The starting design was a 123-residue nanobody modelled against arsenate reductase from Pseudomonadota. All structures and outcomes described here are computed predictions, and none was measured experimentally. Residues are numbered sequentially along each chain, without an antibody numbering scheme.

Target sequence: MITIYGIKNCNSMKKAFDWLAANGIEYHFHDYKKSGIDVATLERWASEAGWKKLLNTQGLTWRGLEESEKQDIDAARAIALMVAKPSLIKRPVIEGGRQLLVGLDESAFAAALKD

Starting nanobody sequence: QVQLVESGGGLAQAGGSLRLSCAASGRTSSIIEMAWFRQPPGKEREFVAAGYWDGPSTYYADSVKGRFTISRDNAKNTVYLQMNSLKPEDTAVYYCAAEVSSEYPDGGEEIYWGQGTQVTVSS

Predicted starting complex, target first:
């Protein structure tokens, strides 16, 4: 089972959905805004891909953090922030292929999701 | 493109209230999150409040928590900031901001800003 995580109205998500459909890959969509994300899931992702790859520093939620919240972040603090404010998680995240996929990268999608 | 127009700023007495509006136009279906920031005289722009465009989650700076409320009217594509129990330190230019999905292939998100509206709270 392929699961794609993210925020539905994001352009990177639209492109990821289009790519999966064009390649005949069935998937379940997990919407961060509806379902949140639990600590255990983020811990697995951080262990596999690194917490820095998961953290979205390009949006308004990151800009809205206090400077003390942004300095000297470690894995535990990054995970706590992402659980509390899911917009801080990069999208898409795709599970169920050969490896965890973080971000929109169609060549990585092909490598992990196609035989 | 998204355009943001703020209104509702002005002069208030300490303890009073103001309601700011931010009307969004253009590619509003690509908006992910809306926020209010403010820039006090002689200081850097600071966060005030934020919320998802199509979800219930809201966030507030500690300095305004319990006094300010962010809300939206989806029919009007408008975000509001209800400011109650105003204090002189709330004096600032208030900016509406939107996080919008990029049109470009490697697209993250782009941030669009309004021109700002002045709020002045006298003691």
């Amino acid at each position: 089972m392929i699961t794609i995580y993210g925020i539905k109205n994001c352009n990177s998500m639209k492109k990821a959905f289009d790519w999966l459909a064009a390649n005949g890959i069935e998937y379940h969509f997990h919407d961060y805004k509806k379902s949140g994300i639990d600590v255990a899931t983020l811990e697995r992702w951080a262990s596999e891909a690194g917490w820095k790859k998961l953290l979205n520093t390009q949006g308004l939620t990151w800009r809205g953090l206090e400077e003390s919240e942004k300095q000297d972040i470690d894995a535990a603090r990054a995970i706590a922030l992402m659980v509390a404010k899911p917009s801080l998680i990069k999208r898409p995240v795709i599970e169920g292929g050969r490896q965890l996929l973080v971000g929109l990268d169609e060549s990585a999608f092909a490598a992990a999701l196609k035989d | 493109q998204v355009q943001l127009v703020e209104s509702g700023g002005g002069l208030a007495q300490a303890g009073g209230s103001l309601r700011l509006s931010c009307a969004a136009s253009g590619r509003t279906s690509s908006i992910i999150e809306m926020a209010w920031f403010r820039q006090p005289p002689g200081k850097e722009r600071e966060f005030v409040a934020a919320g998802y465009w199509d979800g219930p989650s809201t966030y507030y700076a500690d300095s305004v928590k319990g006094r300010f409320t962010i809300s939206r009217d989806n029919a009007k594509n408008t975000v509001y900031l209800q400011m109650n129990s105003l204090k002189p330190e709330d004096t600032a230019v208030y900016y509406c901001a939107a996080e919008v999905s990029s049109e470009y292939p490697d697209g993250g998100e782009e941030i669009y800003w309004g021109q700002g509206t002045q709020v002045t709270v006298s003691s």

The nanobody used all three CDR loops and part of its framework. Its Phe37, Phe47, Ala97, Glu99 and Ile111 lay against the target stretch from Gly59 to Gly64, largely around Leu60, and its Glu33 hydrogen-bonded to target Thr61. In CDR2, Tyr52 met target Lys33 and Ser87, while Asp54 formed a salt bridge with Lys33. Binder Glu99 and Glu109 both paired with target Arg91, and parts of CDR1 and CDR3 reached target Asn9, Cys10 and Asn11. Each mutant was built on the running best and compared with it.

With Ile32Trp/Asp54Tyr in the sequence, predicted affinity was lower. The tryptophan kept the contact with target Cys10 and extended to Ile7 and Arg91. The tyrosine, however, rested on target Asn9 in place of the salt bridge to Lys33, and binder Ile31 lost its backbone hydrogen bond to Asn9. The added aromatic surface may not have made up for these polar losses, although neither change was tested alone.

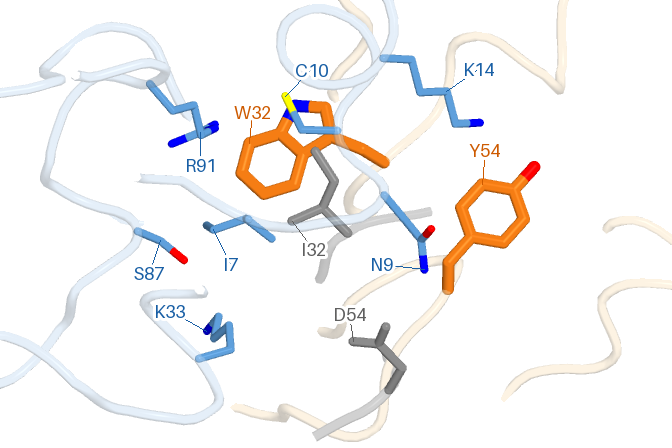
Ile32Trp/Asp54Tyr is shown with target Ile7, Asn9, Cys10, Lys33 and Arg91, with old side chains in gray, new ones in orange and target residues in blue. Each close-up shows one of several predicted models, with close polar atoms joined by dashes; the text goes by what most predictions agree on, which may be fewer bonds.

Against the target, the Glu33Asn/Tyr52Ile mutant was predicted to perform on par with the running best. Binder Asn33 hydrogen-bonded to target Ser87, whereas the glutamate had reached Thr61. Ile52 still lay against target Lys33 but gave up the tyrosine's packing and hydrogen bonds at Ser87. The asparagine may have compensated by taking over as the partner of that serine.

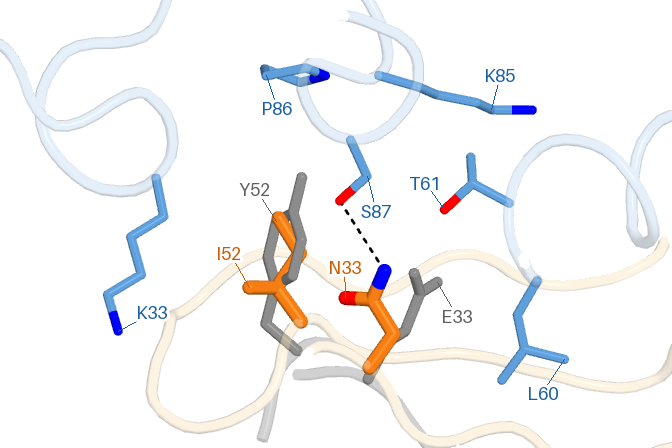
Glu33Asn/Tyr52Ile is shown with target Lys33, Leu60, Thr61 and Ser87.

When the binder took on Glu99Leu, its modelled engagement with the target was preserved. Leucine retained this CDR3 position's packing on target Gly59 and Leu60, but could form neither the salt bridge to Arg91 nor the hydrogen bond to the Leu60 backbone. Binder Glu33 and Ala35 gained contact with Leu60, and Trp113 with Arg63, while Ile32, Ser101 and Ile111 each lost some packing. Gains and losses apparently balanced, and the starting design was retained.

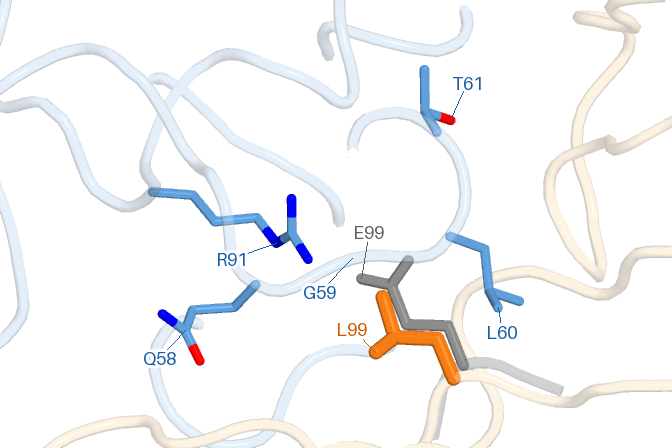
Glu99Leu is shown with target Gly59, Leu60, Thr61 and Arg91.

Once Tyr52Trp/Ala98Val was introduced, predicted affinity was higher, and this mutant became the running best. Trp52 lacked the tyrosine's hydrogen bonds to target Ser87, but its larger ring stayed against Lys33 and Ser87 and also reached Ile7. In CDR3, Val98 only grazed target Leu60, as the alanine had. Elsewhere, binder Ala35 settled against Leu60, while Ile32 and Ser101 lost packing on target Cys10 and Asn11, respectively. Wider nonpolar contact at position 52 was a plausible explanation, but a contribution from the valine could not be excluded.

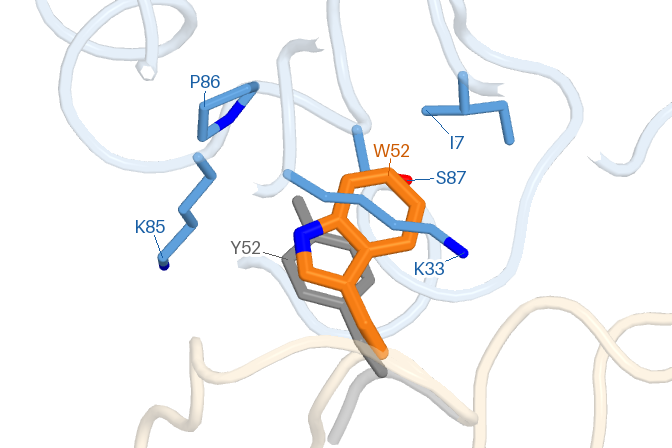
Tyr52Trp is shown with target Ile7, Lys33, Lys85, Pro86 and Ser87.

The Ala35Arg/Pro56Ala mutant was predicted to perform far worse than the running best. No reliable bound arrangement emerged, so its new contacts could not be described. Binder Ala35 had sat directly against target Leu60, whereas Pro56 in CDR2 had only brushed Lys33. A long, charged arginine probably fitted poorly where a methyl group had met a leucine, though removing the proline could also have loosened the loop.

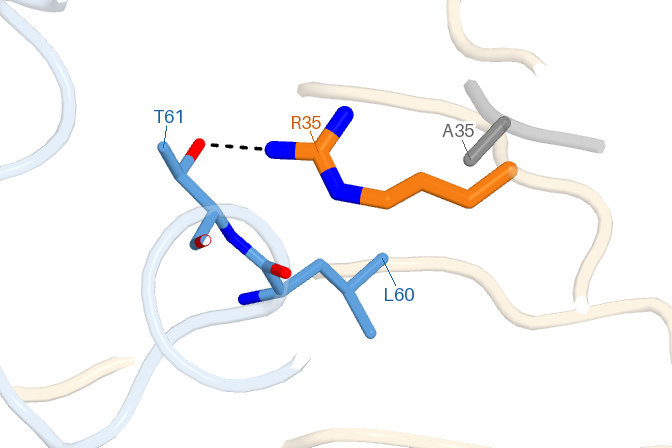
Ala35Arg is shown with target Leu60 and Thr61.

With Glu103Ser, the binder's engagement was expected to hold steady. Both side chains made only marginal contact with target Asn11, which suggested that the charge at this CDR3 position contributed little. A hydrogen bond between binder Tyr59 and target Thr61 disappeared without evident cost. The change was not kept.

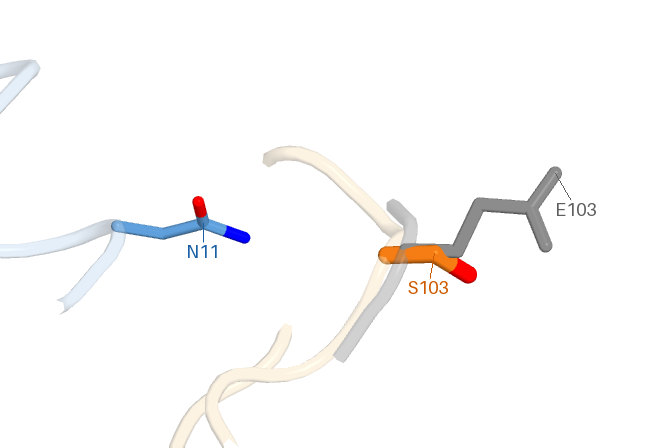
Glu103Ser is shown with target Asn11.

After Asp54Ser/Gly55Asn was introduced into CDR2, predicted affinity was much lower. Ser54 replaced the salt bridge to target Lys33 with a hydrogen bond, and Asn55 bonded to the backbone of that lysine, which the glycine had scarcely touched. Binder Phe37 also lost contact with target Leu60. Neutral hydrogen bonds may have been a poor substitute for the charge pair, or the turn may have needed the backbone freedom of glycine.

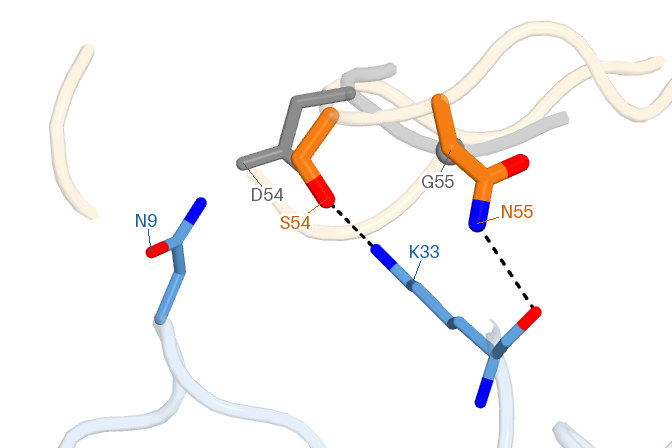
Asp54Ser/Gly55Asn is shown with target Asn9 and Lys33.

In the model, the Tyr104Phe mutant performed about as well as the running best. Either ring lay at the fringe of the interface, hardly reaching target Asn11, so the hydroxyl group of this CDR3 tyrosine appeared dispensable. The running best stayed in place.

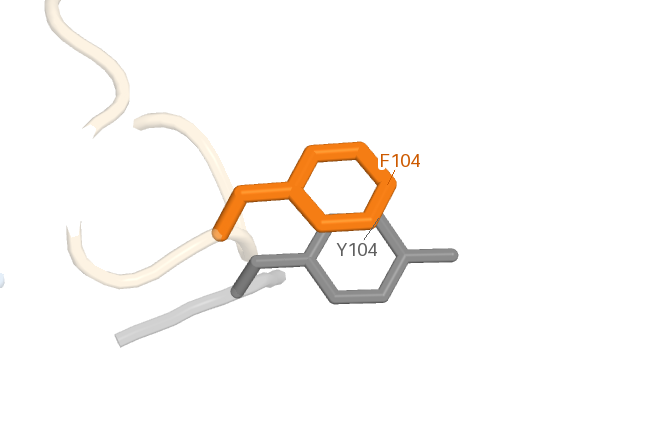
Tyr104Phe is shown with no target residue near enough to be drawn.

When the binder took on Glu99Leu again, now alongside Trp52 and Val98, its predicted engagement was enhanced, and the change was carried forward. As before, leucine packed on target Gly59 and Leu60 and gave up the glutamate's bonds to Arg91 and the Leu60 backbone. This time binder Glu33 picked up a hydrogen bond to that backbone, and the backbone of Pro105 gained one to target Lys15, although Phe37 lost contact with Leu60 and Ile111 with Gly59. A nonpolar side chain may have suited the neighborhood of Leu60 better once another residue satisfied the backbone. The same change had been neutral earlier, so its value evidently depended on the surrounding sequence.

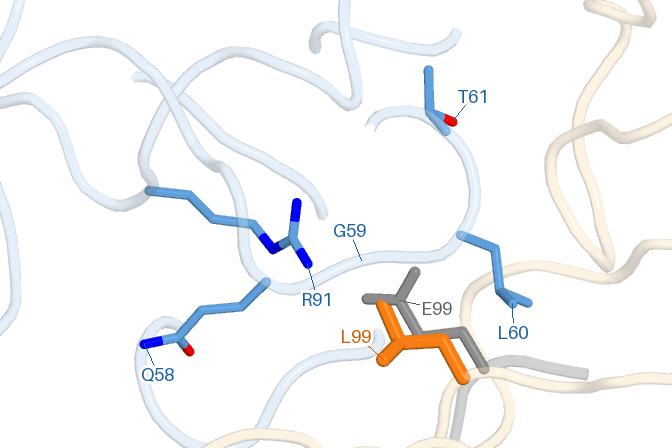
Glu99Leu, made in the design carrying Trp52 and Val98, is shown with target Gly59, Leu60, Thr61 and Arg91.

With Leu99Tyr/Ser102Gly in place, predicted affinity was essentially unchanged, and the pair was not adopted. Tyr99 covered target Gln58 as well as Gly59 and Leu60. Gly102 made a backbone hydrogen bond to target Asn11, which the serine barely reached in the running best, and binder Tyr104 came to lie against Asn11, Lys14 and Lys15. The site thus seemed to have room for an aromatic ring, but the contacts did not explain why the broader interface brought no gain.

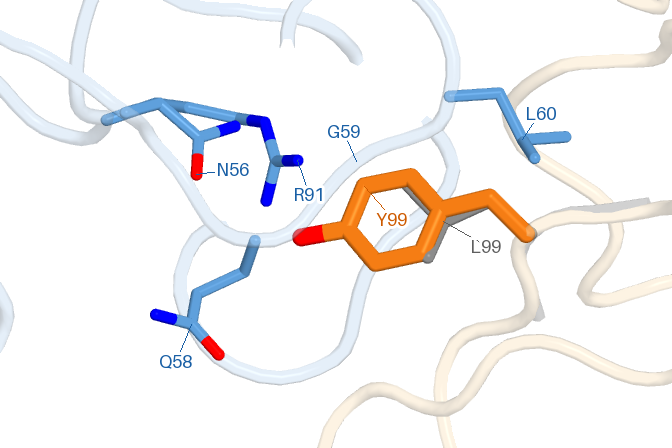
Leu99Tyr is shown with target Gln58, Gly59, Leu60 and Arg91.

The Trp52Ile/Asp54Ala mutant was predicted to fare worse than the running best. Isoleucine maintained contact with target Ile7, Lys33 and Ser87 but missed Pro86, which the tryptophan by then also covered. Alanine removed the salt bridge and left position 54 almost out of reach of Lys33. Because Ile52 had been tolerated in an earlier mutant that retained Asp54, the lost charge was a reasonable suspect, though the smaller side chain at 52 could also have mattered.

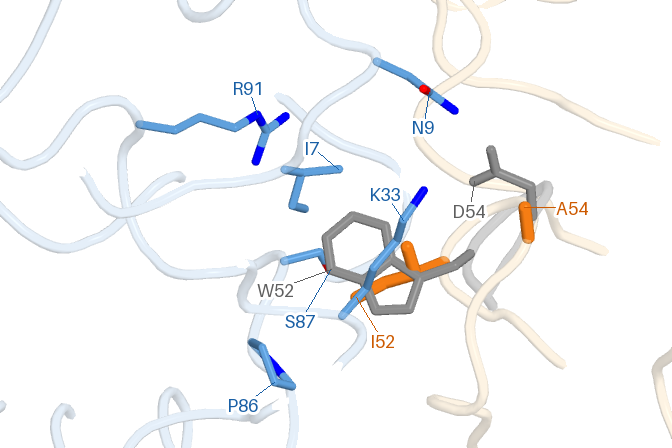
Trp52Ile/Asp54Ala is shown with target Ile7, Lys33, Pro86 and Ser87.

On taking up Val98Phe/Pro105Glu, the binder was expected to engage the target much as before. Phe98 made no more of target Leu60 than the valine had, despite its size. Glu105 lost the backbone hydrogen bond to target Lys15 and formed no salt bridge in return, illustrating that nearby opposite charges need not pair. Neither change was retained.

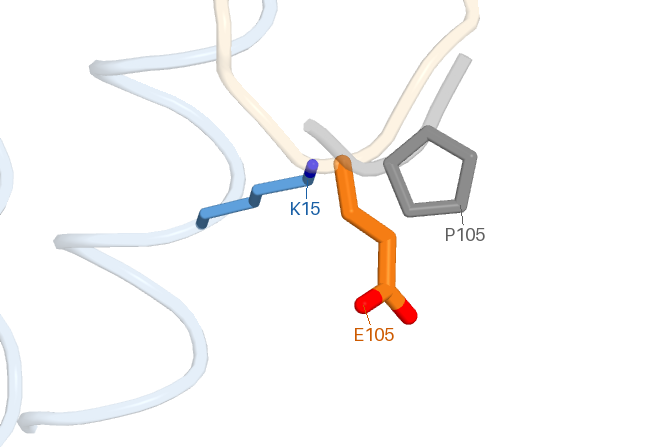
Pro105Glu is shown with target Lys15.

Once Pro105Ala was in the sequence, computed affinity remained about level. The hydrogen bond to target Lys15 survived, as was reasonable for a bond made by the binder's backbone. The proline ring seemed unnecessary for this contact, but replacing it offered no advantage and it was left in place.

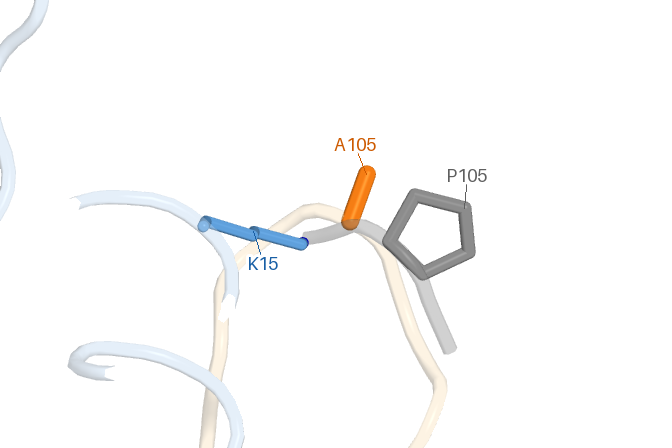
Pro105Ala is shown with target Lys15.

The Tyr59Phe mutant matched the running best in predicted performance and did not displace it. This CDR2 ring still lay against target Lys85 but no longer touched Thr61. The hydroxyl group and its reach toward the threonine therefore appeared to add little.

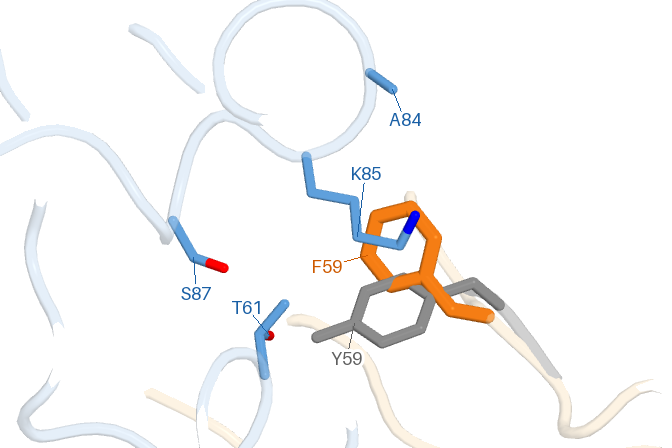
Tyr59Phe is shown with target Thr61, Ala84, Lys85 and Ser87.

When the binder acquired Ser102Arg, its modelled engagement was maintained. Arg102 hydrogen-bonded to target Asn11 through its backbone, as glycine had at this position. Similar results with such different residues suggested that the side chain mattered little here, and the serine was kept.

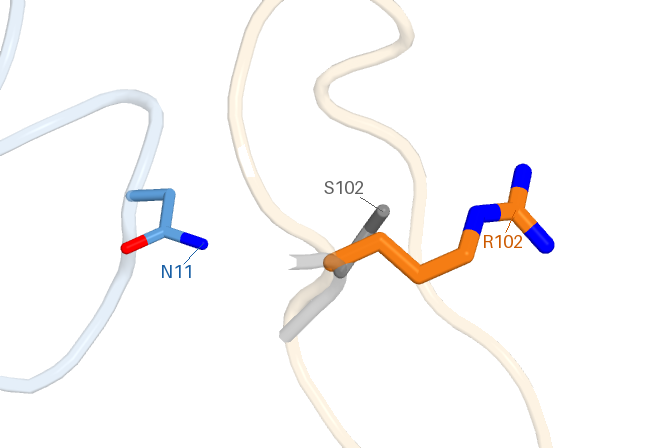
Ser102Arg is shown with target Asn11.

With Ser30His/Glu33Thr in CDR1, predicted affinity fell sharply, and the pair was discarded. Ser30 had only skimmed target Asn9, and the histidine found no stable partner. Binder Glu33, by contrast, had packed on target Leu60 and hydrogen-bonded to its backbone, to Thr61 and to Ser87, whereas the short threonine hardly reached Leu60 or Ser87. Loss of this network was the likelier cause, though it was not isolated. Asparagine had been tolerated at position 33 earlier, but it had kept a bond to Ser87, in a design where Glu99 had not yet been replaced.

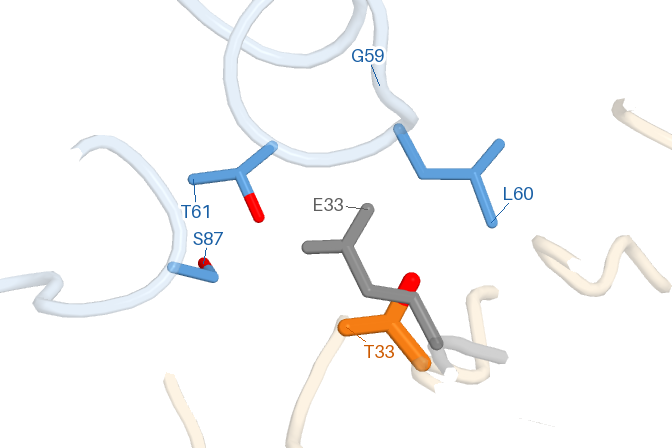
Glu33Thr is shown with target Gly59, Leu60, Thr61 and Ser87.

The best design overall carried Tyr52Trp/Ala98Val/Glu99Leu. It was predicted to bind far better than the starting nanobody, and its interface was modelled with confidence.

Final nanobody sequence: QVQLVESGGGLAQAGGSLRLSCAASGRTSSIIEMAWFRQPPGKEREFVAAGWWDGPSTYYADSVKGRFTISRDNAKNTVYLQMNSLKPEDTAVYYCAVLVSSEYPDGGEEIYWGQGTQVTVSS

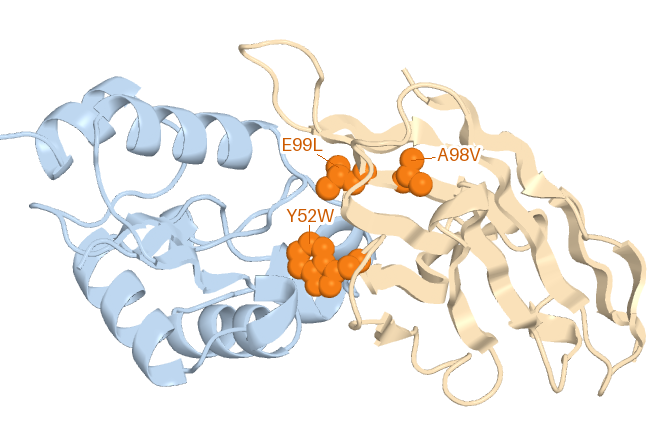
The whole final complex is shown with the target in pale blue, the binder in pale orange and the side chains that differ from the start as orange spheres.

Taken together, the predictions favored a largely nonpolar surface around target Leu60, built from a small residue at binder position 35, leucine or tyrosine at 99, Ala97 and Ile111. The framework aromatics Phe37, Phe47 and Trp113, which were never varied, continued this surface over target Arg63 and Gly64. The favored designs also had a broad ring at 52, spanning target Ile7, Lys33, Pro86 and Ser87, and a polar side chain at 33 long enough to bond to the target, with glutamate linking the Leu60 backbone, Thr61 and Ser87. Acidic residues at 54 and 109 paired with target Lys33 and Arg91, and a further acid for Arg91 at 99 was unnecessary.

The predictions argued against a bulky, charged residue at 35, a short one at 33, and disturbing Asp54 or the adjacent glycine, although each warning rested on paired changes. Every mutant lacking Asp54 was predicted to bind less well. Binder positions 102 to 105, and the hydroxyl of Tyr59, tolerated the changes tried but offered no predicted gain.